The starting design was a 125-residue nanobody modelled against an alkylhydroperoxidase from Actinomycetes, with its CDR3 loop lying across the enzyme's helices. Every structure and binding effect described here was computed, and none was measured.

Target sequence: MSRLNIAEAAPASYQALIRSQRAVHDSPLDNALCELVKIRVSQLNGCLFCIDMHTTQARRDGESEQRLHHLAAWHESPLYDERERAALAYAEAVTRCENVGDAQWADLRARFPAEEELGHLVLQVALINALNRLAVPLRTEPLLGSPMA

Starting nanobody: AVQLQASGGGFVQPGGSLRLSCAASGFTFSSYPMGWFRQAPGKEREFVSAIVDSEGTTYYADSVKGRFTISRDNSKNTVYLQMNSLRAEDTATYYCAADKDLMFILFGPELIDYWGQGTQVTVSS

Residues are numbered sequentially along each chain, without an antibody scheme. In CDR3, Met103, Phe104 and Leu111 rested on the target helix running through Ile18 and His25, while Asp99 and Asp113 formed salt bridges with target Arg22. In CDR2, Val52 lay against target Thr56 and Arg60. Each variant was compared with its parent, the best design up to that point.

The first edit, Y32F, removed the hydroxyl from a CDR1 tyrosine that grazed target Arg60. Predicted binding stayed level. Phenylalanine made the same marginal contact, suggesting that the hydroxyl contributed little. The starting design remained the parent.

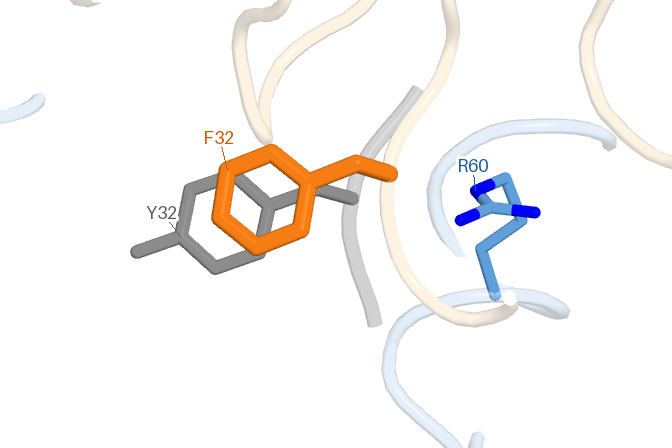
Y32F beside target Arg60, with the old side chain gray, the new one orange and target residues blue. Only one of the repeated predictions is pictured each time, with dashes for its possible hydrogen bonds; the text counts only contacts that most of the models share.

F104Y added a hydroxyl to the CDR3 ring that lay against target Ile18, Gln21, Arg22 and His25. The modelled association was on par with the parent's. Tyrosine kept the Ile18 and Arg22 packing and hydrogen-bonded to the Arg22 backbone, perhaps offsetting losses that included the salt bridge from binder Asp99.

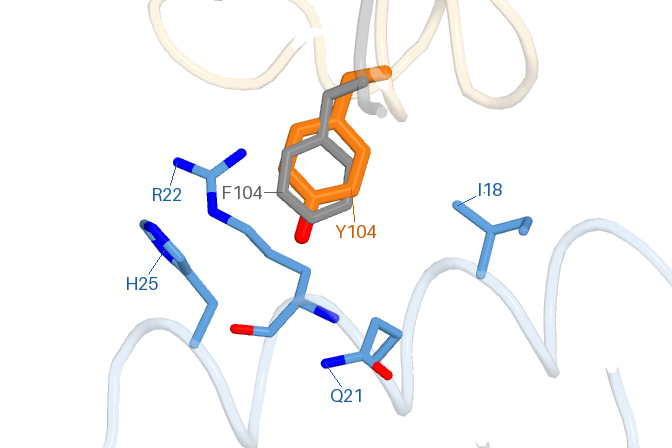
F104Y with target Ile18, Gln21, Arg22 and His25.

G108S gave a side chain to a CDR3 glycine that brushed target Gln15 and Ile18. The predicted hold was looser. The variant could not be placed reliably, so contacts offered no explanation, though the loop may need glycine's small size or backbone freedom here.

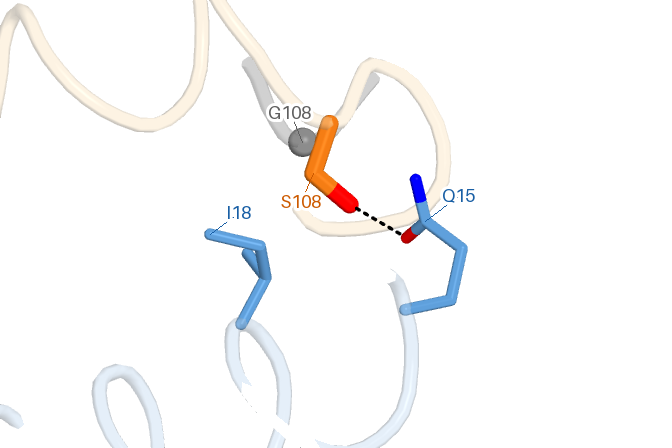
G108S near target Gln15 and Ile18.

F104D put a short acid in place of the ring resting on target Ile18, Gln21, Arg22 and His25. Relative to the parent, computed binding was essentially unchanged. Aspartate formed a salt bridge with Arg22, and binder Thr57 and Tyr59 gained contacts with target Thr56. These gains may have balanced the lost packing.

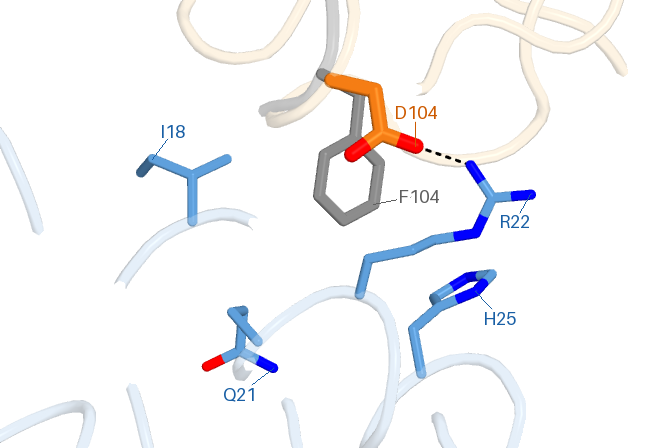
F104D among target Ile18, Gln21, Arg22 and His25.

S31E replaced a CDR1 serine at the fringe of target Arg60 with glutamate. Expected binding stayed level. The new residue made a backbone hydrogen bond with Arg60 but no salt bridge, so its charge apparently went unused.

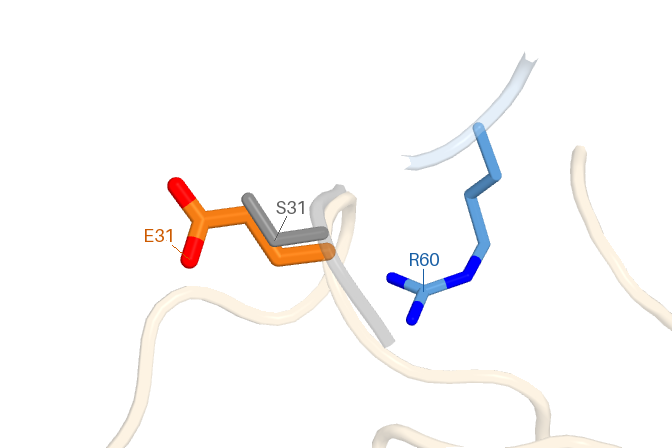
S31E next to target Arg60.

F104H set a smaller, more polar ring where phenylalanine met target Ile18, Gln21, Arg22 and His25. The predicted association was disfavored relative to the parent, and no dependable pose emerged. Since aspartate had been tolerated, polarity alone was an unlikely cause. Histidine may have given up packing without gaining a compensating bond.

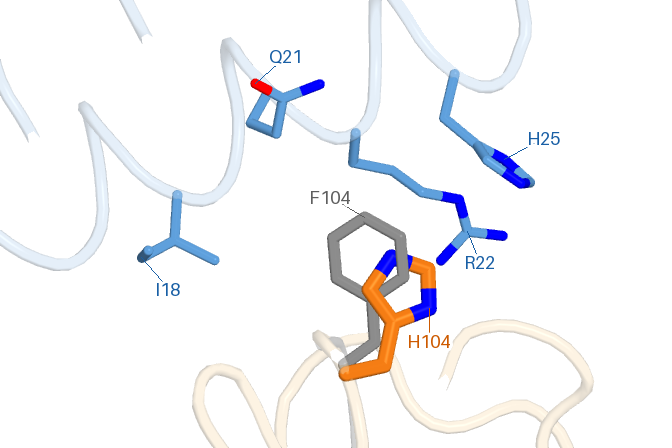
F104H with target Ile18, Gln21, Arg22 and His25.

E110D shortened a CDR3 acid that only just reached target Arg19. The modelled hold was neither tighter nor looser. Aspartate had no lasting contact with the target, which suggested that the original one had been worth little.

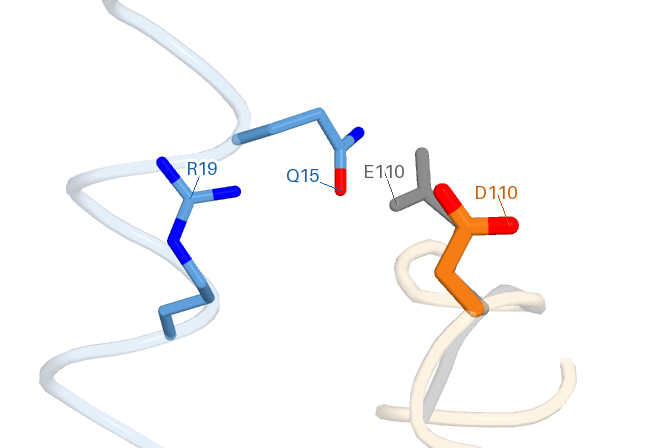
E110D near target Gln15 and Arg19.

L111F enlarged a CDR3 leucine that sat against target Ile18, Arg19 and Arg22 and made a backbone hydrogen bond with Arg22. Predicted binding persisted much as in the parent. Phenylalanine reproduced these contacts, so either hydrophobic side chain seemed able to cover the patch.

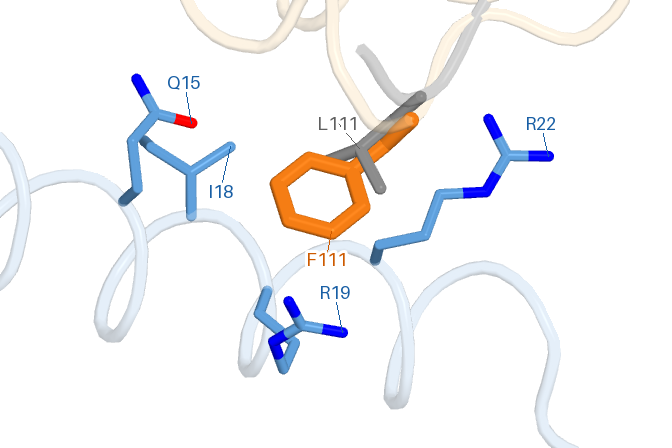
L111F with target Gln15, Ile18, Arg19 and Arg22.

D101L removed the charge from a CDR3 aspartate that touched target His25 and lay near the similarly negative Glu35. Computed binding stayed level. Leucine leaned on target His25 and Gln57, but binder Asp99 lost its salt bridge with target Arg22, possibly cancelling the relief from repulsion.

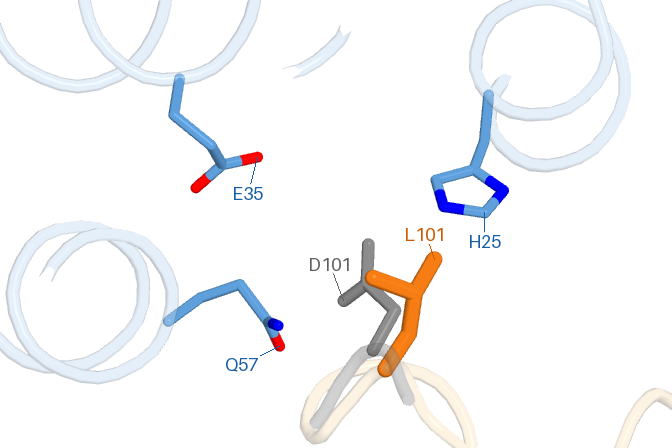
D101L among target His25, Glu35 and Gln57.

K100V replaced a CDR3 lysine whose backbone hydrogen-bonded to target Gln57. The expected association was on par with that of the parent, still the starting design. Valine kept the bond, consistent with a position that acted through its main chain.

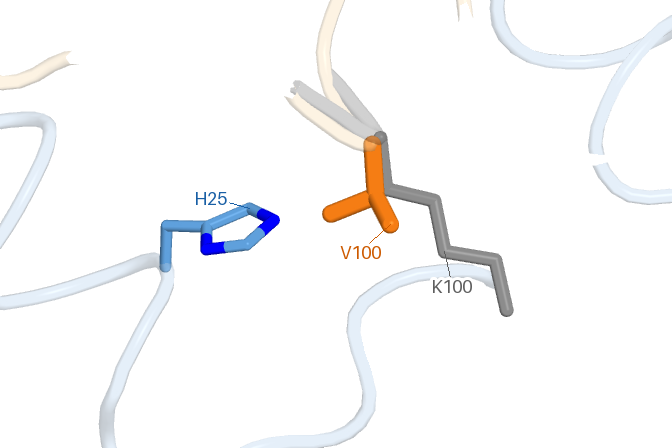
K100V near target His25.

P33I exchanged a CDR1 proline that skimmed target Arg60 for isoleucine. The predicted hold was tighter, and this variant became the parent. Ile33 settled against Arg60, whose side chain offers a hydrocarbon stretch as well as a charge. In CDR2, Ile51 and Gly56 engaged target Met148 through packing and a main-chain hydrogen bond respectively, while Thr57 took over from Val52 against target Thr56. The benefit probably came from both the direct contact and the reseating of CDR2.

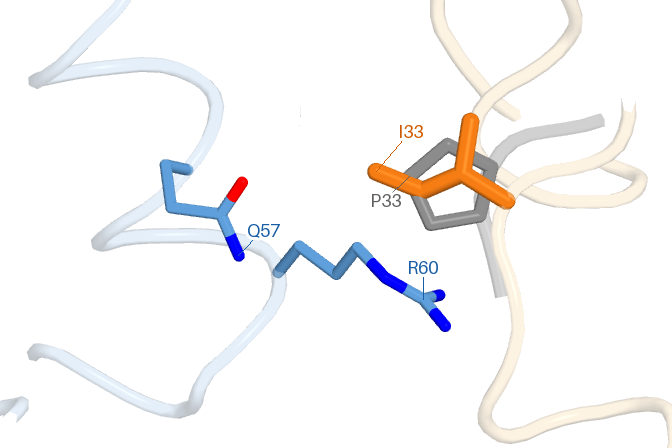
P33I with target Gln57 and Arg60.

Y59D, made on the P33I parent, replaced a CDR2 tyrosine lying along target Leu143, Leu144 and Gly145. Modelled binding was about unchanged. Aspartate retained only Leu143, and the recently gained CDR2 contacts with target Met148 and Thr56 disappeared. Compensation may have come from binder Ser30, which made a backbone hydrogen bond with target Arg60, and binder Phe107, which reached target Tyr14 and Ile18.

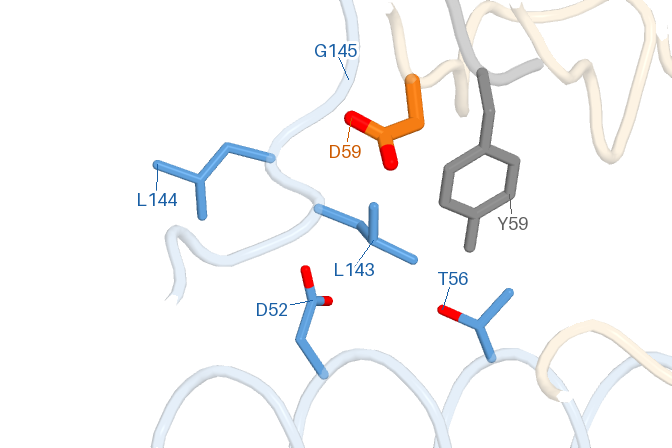
Y59D with target Asp52, Thr56, Leu143, Leu144 and Gly145.

D53P substituted proline for a CDR2 aspartate in glancing contact with target Met148. Predicted binding dropped. Proline rested against target Arg60, so the contacts did not explain the decline. Restricting the loop's backbone, or removing an acid near that arginine, may have been costly.

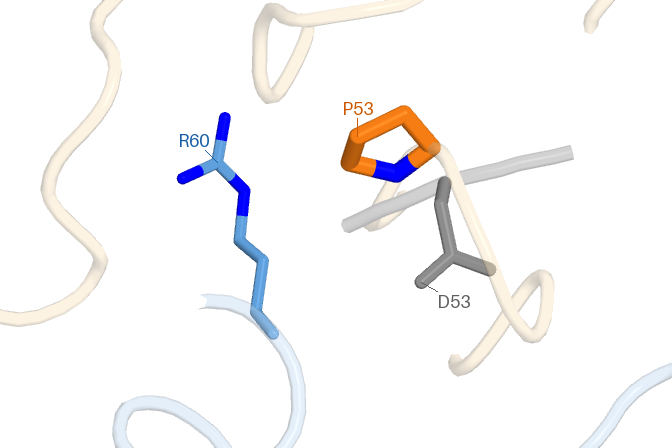
D53P beside target Arg60.

L102V shortened a CDR3 leucine that touched target Met53 and Thr56 and bonded through its backbone to Gln57. The computed association matched the parent's. Valine kept Met53 and the Gln57 bond, which apparently sufficed, although it no longer reached Thr56 and binder Val52, Thr58 and Asp99 also lost contacts.

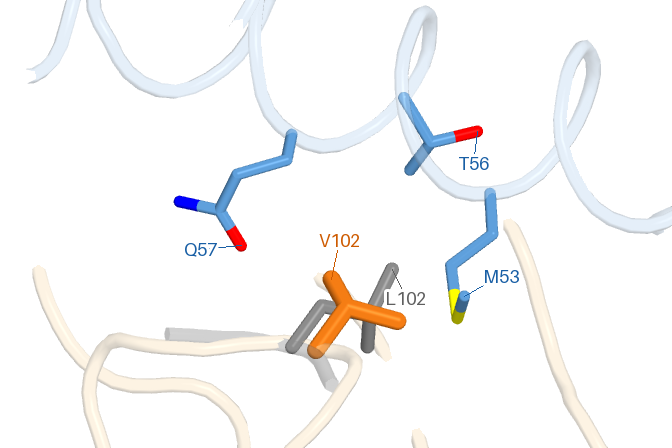
L102V with target Met53, Thr56 and Gln57.

S30A took the hydroxyl from a CDR1 serine that lightly touched target Arg60. The expected hold was neither tighter nor looser. Alanine made no consistent contact, as might suit a peripheral position. Elsewhere, binder Lys100 gained a backbone hydrogen bond with Arg60, and binder Thr57 left target Thr56.

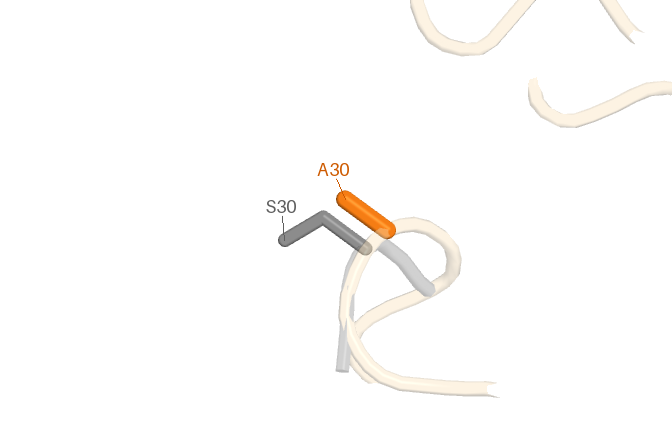
S30A, with no target residue close enough to be drawn.

F107I placed a branched aliphatic side chain where a CDR3 ring had met target Phe49 and Met53. Relative to the parent, predicted binding improved, and P33I+F107I became the new parent. Isoleucine kept only the Phe49 contact, while binder Tyr59 gained a hydrogen bond with target Asp52. The smaller residue may have let the surrounding interface fit more closely.

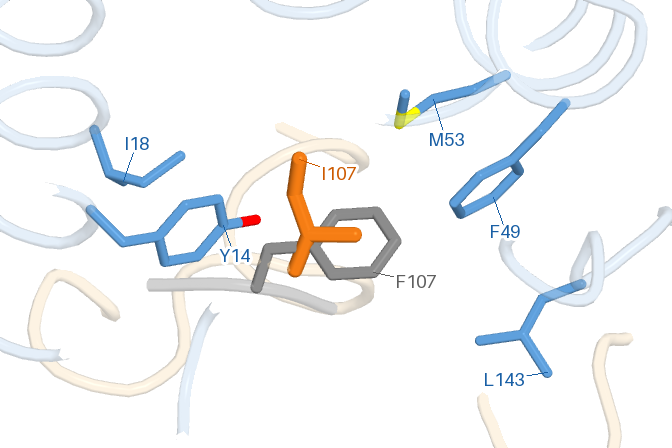
F107I among target Tyr14, Ile18, Phe49, Met53 and Leu143.

S54Q lengthened a CDR2 serine that grazed target Arg60. Modelled binding stayed level, and the parent was retained. Glutamine only brushed target Met148. Binder Ser30 and Val52 gained backbone hydrogen bonds with Arg60 while binder Leu106 lost its packing against target Leu143, apparently an even exchange.

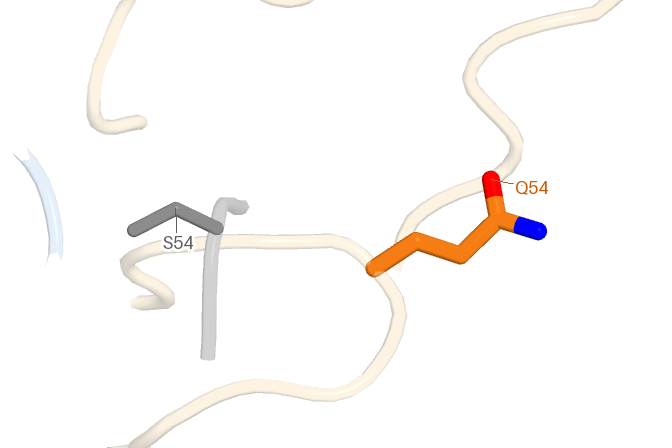
S54Q, with the old binder laid onto the new pose and no target residue close enough to be drawn.

The best design overall was P33I+F107I. It was predicted to bind far better than the starting design, with moderate confidence in the modelled interface.

Final nanobody: AVQLQASGGGFVQPGGSLRLSCAASGFTFSSYIMGWFRQAPGKEREFVSAIVDSEGTTYYADSVKGRFTISRDNSKNTVYLQMNSLRAEDTATYYCAADKDLMFILIGPELIDYWGQGTQVTVSS

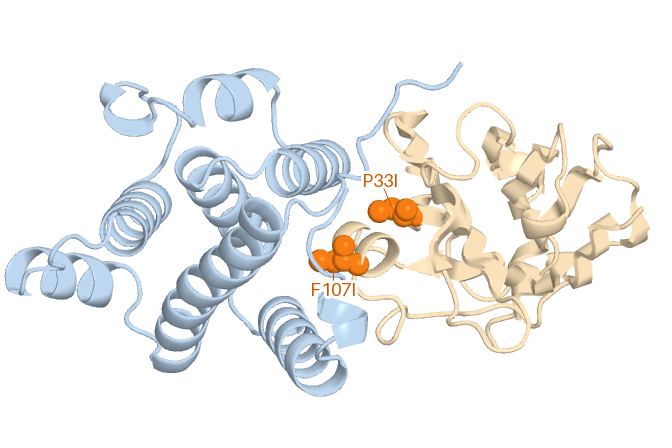
The final complex, with the target pale blue, the binder pale orange and the side chains that differ from the start as orange spheres.

For this target, the predictions favored a binder that covered the helices with CDR3 and met the loop from Leu143 to Met148 with CDR2. The preferred side chain was the branched, hydrophobic isoleucine both at binder position 33, against target Arg60, and at 107, against target Phe49. Each of those gains came with new contacts in CDR2. Binder Leu102, Met103 and Leu106 supplied further hydrophobic cover around target Met53, and leucine or phenylalanine served at 111, beside target Ile18. Binder acids paired with target arginines: Asp99 and Asp113 with Arg22, Glu55 with Arg59, and Asp53 with Arg60.

Binder position 104 accepted phenylalanine, tyrosine or aspartate, each engaging target Arg22 in its own way, while the edits tried at the marginal positions 30, 31, 32, 54 and 110 brought no clear advantage. The predictions favored keeping binder Gly108 and Asp53, and avoiding serine at 108, proline at 53 and histidine at 104.